Changing a minibinder against a Planococcus histidine kinase

The target was a histidine kinase from Planococcus, possibly a single domain of it: MDPQQEIKELQDLVAYYQDVIYNMSAPIIPSIVPNTILVPIAGYIFRDRFETIRTKVLDYADGHRDTEQVVFDFTGVTMQDVQSFDFNELALELTQLNSALKLMGLRGIYVGFNPRFVREIVHAGIHVDLEVYTTFRSALQTLLDEREAKLR

The starting binder was an 88-residue minibinder: SFEELRKAFQKTALEIFDELELEEDEDIQEEIALKLLKEFIEEVESSGASEEDIQTAKDILEYFRQRRKEGVDPEEALAEIYIKYFLN

All structures and effects described here came from comparing computer predictions of the complex, and none was measured.

Step 1 applied E75Y+A79V+Y82R to the starting binder, the first reference, and was computed to be unfavorable. In binder helix 4, E75 had formed a salt bridge with target R119, while A79 and Y82 had covered target P115, V118 and V122. The variant could not be placed reliably. Lost charge pairing, crowding or arginine against valines could each have been responsible.

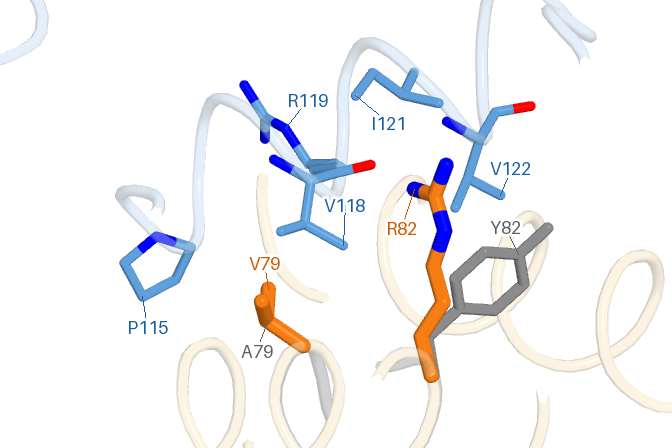
Y82R and A79V overlaid on the earlier pose near target P115, V118 and V122, with old side chains gray, new ones orange and target residues blue. The close-ups each come from a single predicted structure, whose polar contacts are dashed; the discussion ignores those that don't recur across predictions.

Step 2, A79K alone, was predicted to be harmful. The small alanine had rested against target P115 and V118, and with lysine the binding position became uncertain. This nonpolar spot probably had little room for a long, charged side chain.

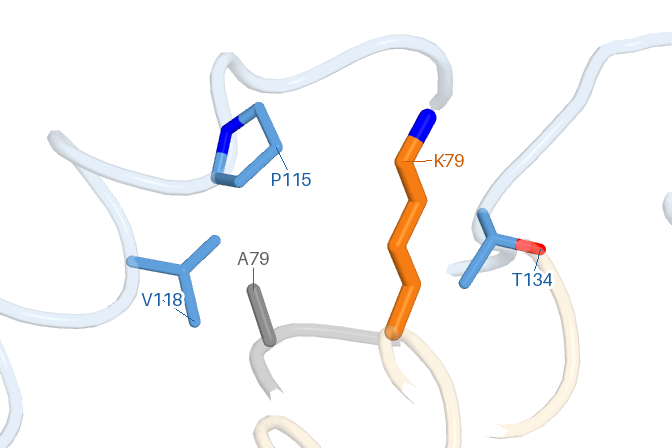
A79K beside target P115, V118 and T134.

In step 3, Q10E+E43Y was computed to be favorable and became the reference. In binder helix 1, Q10 had only grazed target V122 and G125, whereas E10 settled against V122, presumably through its carbon stem. Binder I83 also gained contact with target T134. Position 43, in helix 2, had no consistent target contact before or after, but neither change was tested alone.

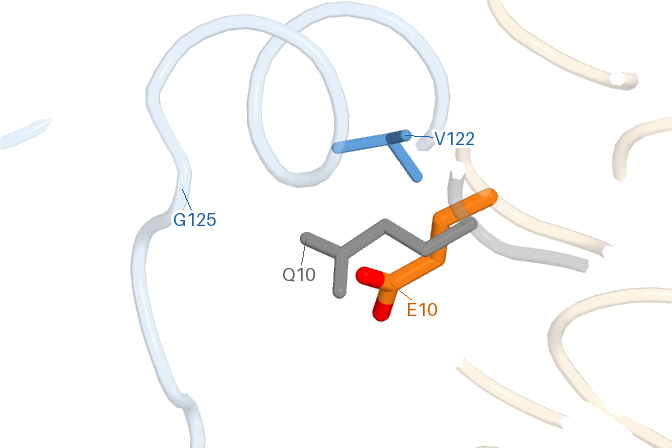
Q10E near target V122 and G125.

Step 4 tried E75D+A79K, and the prediction was strongly unfavorable. Binder E75 had by then only skimmed target P115, R116 and R119, while A79 still lay against target P115 and V118. No dependable complex emerged. The lysine was a likely cause, given step 2, though the shorter acid may have added to the damage.

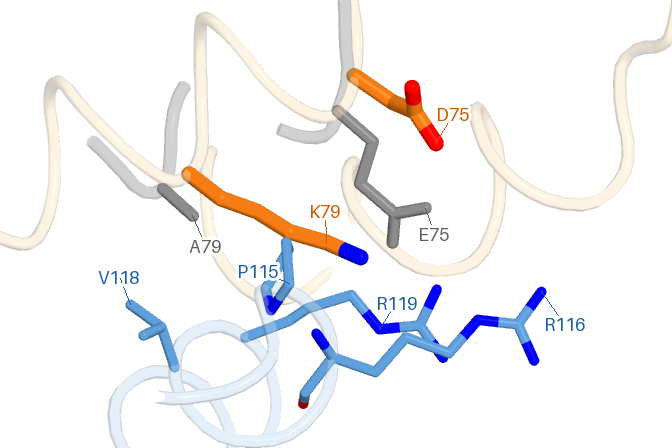
E75D and A79K overlaid on the earlier pose, with target P115, R116, V118 and R119.

F17D+L87V, in step 5, was predicted to be very harmful. Binder F17 had leaned on target R119, and binder L87 on target V132; the variant's placement was unclear. An aromatic ring offers arginine a broad surface that aspartate lacks despite its opposite charge. Valine also shortened the reach of position 87, so either loss could have mattered.

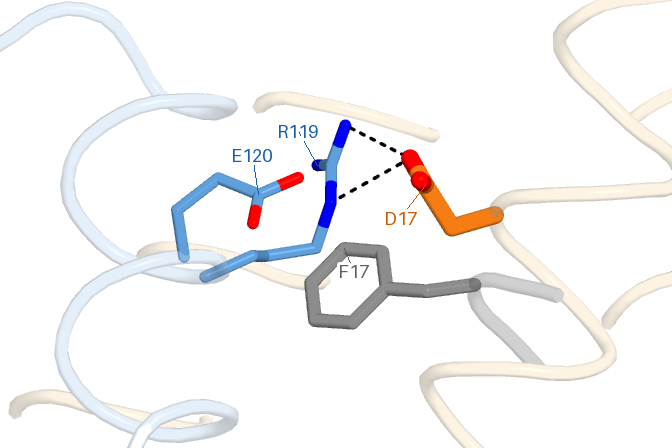
F17D near target R119 and E120.

Step 6 combined E21Q+E75Q+L87E and was computed to be highly unfavorable. It neutralized binder E21, which had paired with target R119, along with E75, and put a charge where leucine had met target V132. No trustworthy arrangement was found, plausibly because both electrostatic attraction and nonpolar contact suffered.

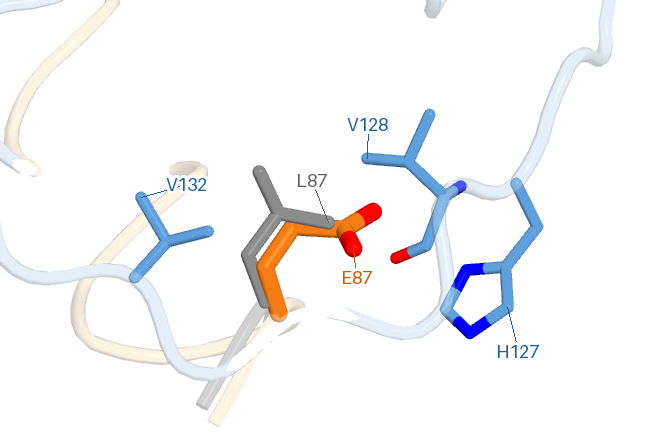
L87E with target H127, V128 and V132.

For step 7, L14R+D18H+I83H, the predicted harm was large. Binder L14 had contacted target V122 and H123, and binder I83 had nestled among target V118, V132, Y133 and T134, while D18 had no regular partner. The variant did not dock convincingly. Making two hydrophobic contact residues polar seemed the likeliest reason.

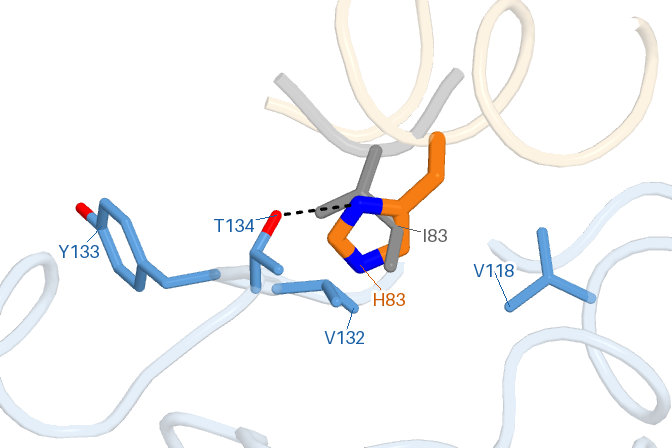
I83H among target V118, V132, Y133 and T134.

Step 8, L87I, was predicted to be harmless but no improvement, so the reference kept leucine. Both isomers lay against target V132, suggesting that this contact tolerated different branching when size and hydrophobicity were preserved.

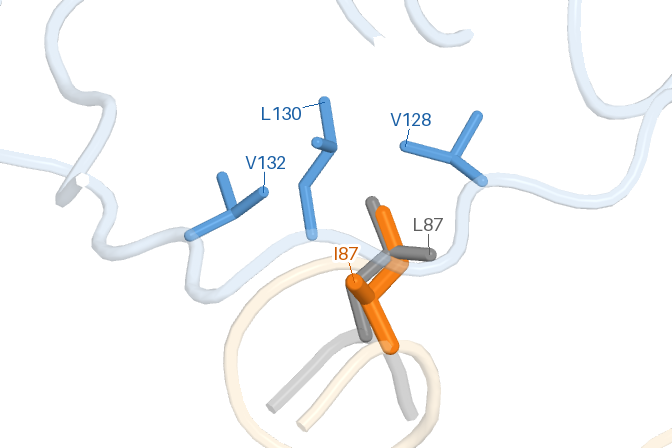
L87I beside target V128, L130 and V132.

Step 9 introduced L14Y+Y82F, which was computed to be strongly unfavorable. Binder L14 and Y82 had shared target V122, also touching target H123 and V118 respectively, and the new contacts could not be assigned with confidence. Tyrosine may have been too bulky at position 14, or the hydroxyl removed from position 82 may have mattered.

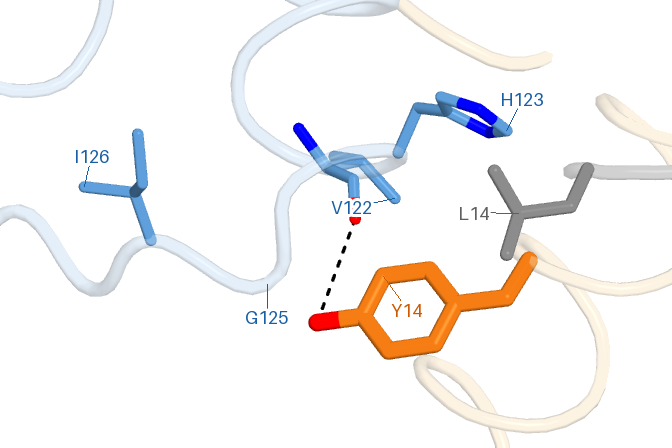
L14Y near target V122, H123, G125 and I126.

In step 10, L14A was predicted to be helpful and was carried forward. Leucine had pressed against target V122 and H123, whereas alanine hardly reached them. These contacts did not explain the gain, a reminder that more contact at one position need not mean a better prediction.

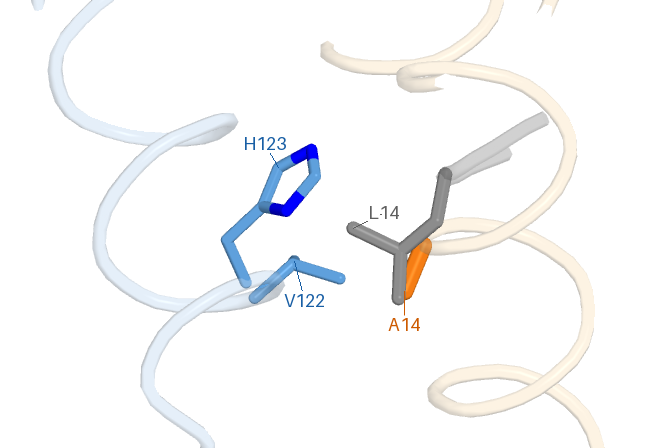
L14A facing target V122 and H123.

A13L+F17E+D18S, step 11, was computed to be very unfavorable. In the reference, binder A13 had brushed target V122, F17 had covered target R119 and V122, and D18 had hydrogen-bonded to target H123. The variant had no well-defined binding position. As in step 5, an acid replaced the ring at position 17, making it a recurring suspect, though never an isolated one.

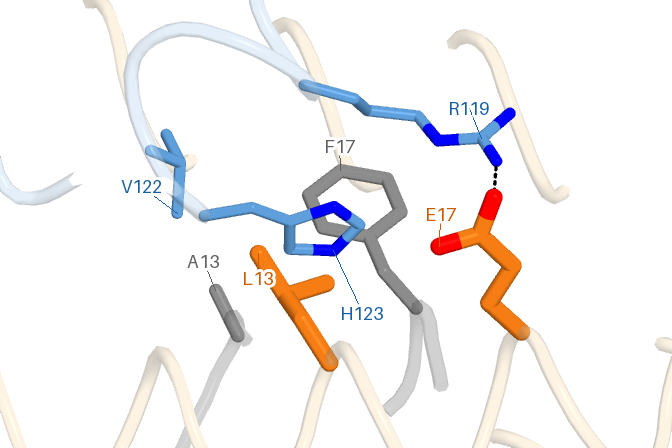
F17E and A13L with target R119, V122 and H123.

Step 12, A13F+A14L+I41V, was predicted to be helpful and gave the next reference. Where alanine had scarcely met target V122, F13 lay against both V122 and R119. The restored L14 again engaged target V122 and H123, and position 41 stayed without a lasting target contact. Binder F17 gained target P115, while the hydrogen bond from D18 to target H123 and a salt bridge from E75 to target R119 disappeared. Added nonpolar contact may have outweighed those polar losses, although the credit belonged to the set.

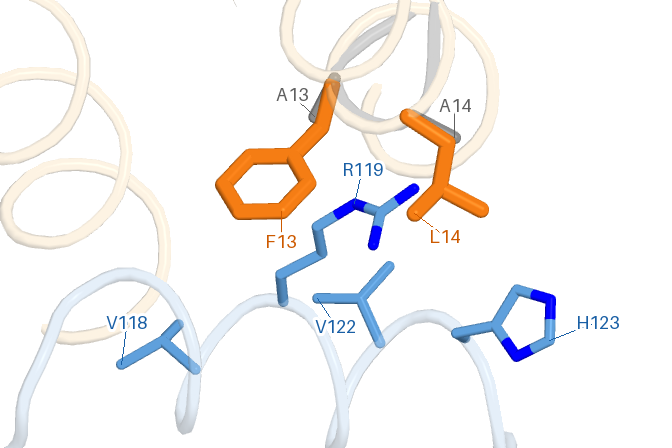
A14L and A13F near target R119, V122 and H123, with the old binder overlaid on the new pose.

Step 13 made F17W+K35E+L87I, computed to be favorable, and all three changes entered the reference. W17 contacted target P115, R116 and R119, as phenylalanine had, I87 kept target V132, and position 35 had no stable target partner either way. Binder L14 gained target R119, while E75 lost a salt bridge to target R116. The larger ring perhaps covered the proline and arginines better. L87I had been neutral alone, but a longer-range charge effect from K35E remained possible.

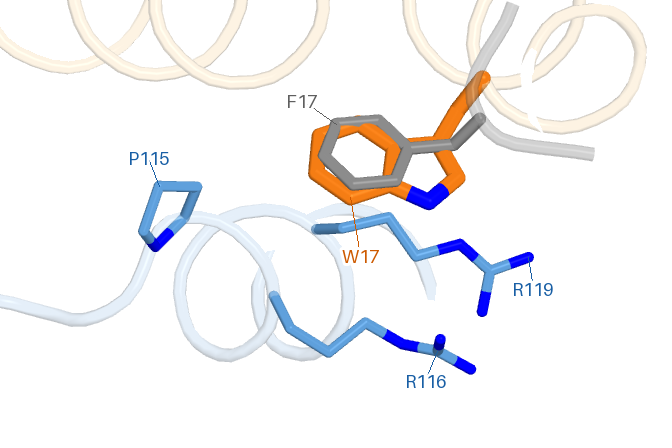
F17W against target P115, R116 and R119.

With R6H+W17Q+Y82L, step 14 was predicted to be very harmful. Binder R6 had hydrogen-bonded to target H127, W17 had spanned target P115, R116 and R119, and Y82 had covered target V118 and V122. The modelled complex became unreliable, perhaps because both contacting helices lost an aromatic surface at once.

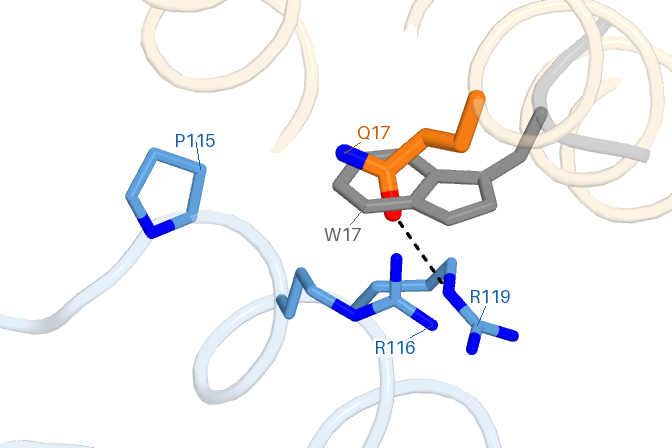
W17Q beside target P115, R116 and R119.

Step 15 tested F13S alone, and it was computed to be unfavorable. Serine lost target R119 and only grazed V122. Its neighbors shifted too: binder L14 lost target R119, and W17 left target P115 and R116 while gaining V122. A new salt bridge from binder E21 to target R119 did not compensate. F13 therefore appeared both to supply contact and to help organize the residues around it.

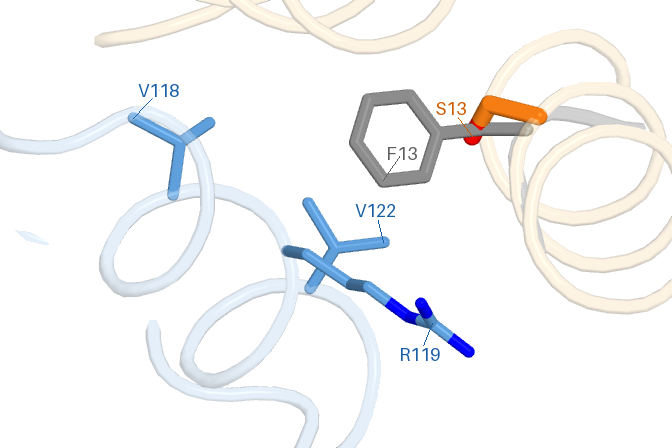
F13S near target V118, R119 and V122.

In step 16, R6K+F13K was predicted to be severely harmful. Binder R6 had bonded to target H127 and F13 had rested on target R119 and V122, but the variant could not be positioned with certainty. Lysine at position 13 removed the ring and probably brought a repelling charge close to the target's arginine. The share due to R6K was unknown.

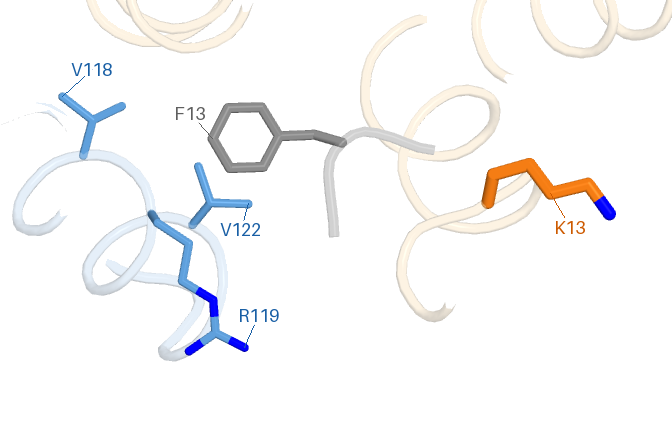
F13K overlaid on the earlier pose, with target V118, R119 and V122.

Step 17, W17L+A79K+I87L, was computed to be highly unfavorable, and no credible docking emerged. Leucine had already served at binder position 87 against target V132. Suspicion thus fell on the loss of tryptophan over target P115, R116 and R119, and on the lysine facing target P115 and V118, which had been harmful alone.

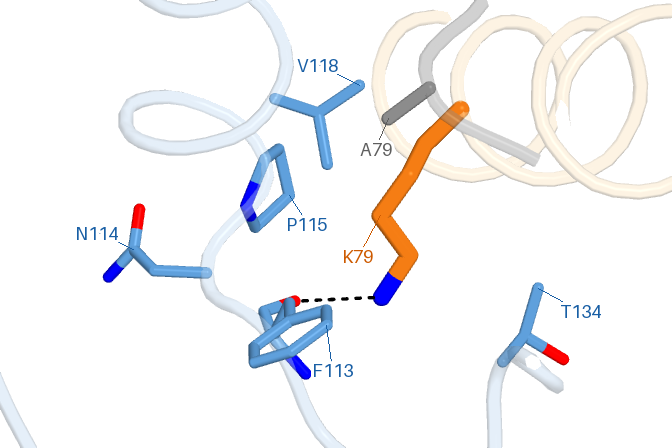
A79K among target N114, P115, V118 and T134.

L14V+E80Q+Y82K followed in step 18 and was predicted to be very harmful. Binder L14 had touched target R119, V122 and H123, E80 had met target T134, and Y82 had lain over target V118 and V122. The new geometry was unresolved. Since position 14 had earlier accepted alanine, a charge against the two valines was a more plausible cause than shrinking L14, though valine can also weaken a helix.

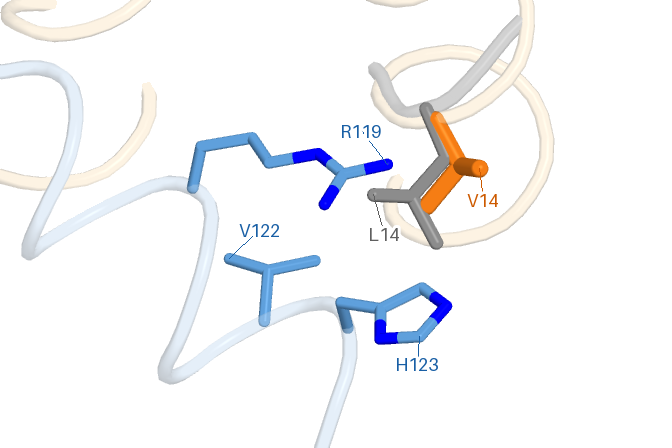
L14V overlaid on the earlier pose near target R119, V122 and H123.

Step 19 brought F13I+E21D+A79L, computed to be strongly unfavorable. I13 made only glancing contact with target V122, D21 paired with target R119 where E21 had paired with R116, and L79 retained target P115 and V118. Binder R6 gained packing against target H127. As with F13S, binder L14 lost target R119, and W17 traded target P115 and R116 for V122. That repeated pattern pointed to the missing ring at position 13, with the other changes possibly deepening the loss.

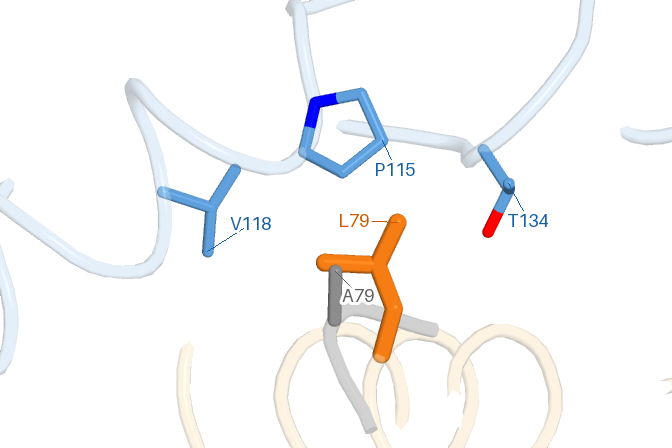
A79L beside target P115, V118 and T134.

The best design was the reference from step 13, which carried Q10E+A13F+F17W+K35E+I41V+E43Y+L87I. Its interface was confidently modelled and predicted to be far better than that of the start.

Its sequence was: SFEELRKAFEKTFLEIWDELELEEDEDIQEEIALELLKEFVEYVESSGASEEDIQTAKDILEYFRQRRKEGVDPEEALAEIYIKYFIN

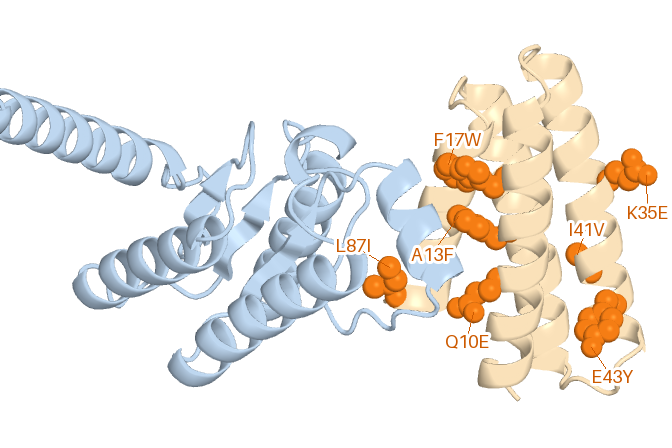
The whole final complex, with the target pale blue, the binder pale orange and side chains that differ from the start as orange spheres.

The predictions favored a largely nonpolar face built from binder helices 1 and 4. On helix 1, they favored aromatic rings: F13 against target R119 and V122, and W17 across target P115, R116 and R119. Position 14 accepted leucine or, in an earlier background, alanine. On helix 4, the best design kept a small A79 against target P115 and V118, Y82 over target V118 and V122, and aliphatic residues at 83 and 87 around target V132, with leucine or isoleucine serving at 87.

Polar contacts bordered this face, although none was tested alone. Binder D18 and E21 paired with target R119 and R116 respectively, R6 hydrogen-bonded to target H127, and N88 to the backbone of target V132. The predictions disfavored lysine at binder position 79 and serine at 13 most directly. Combined changes also argued against giving up the ring at 17, placing bulky residues at 14, or putting charged or polar side chains at 13, 83 and 87, or a positive charge at 82.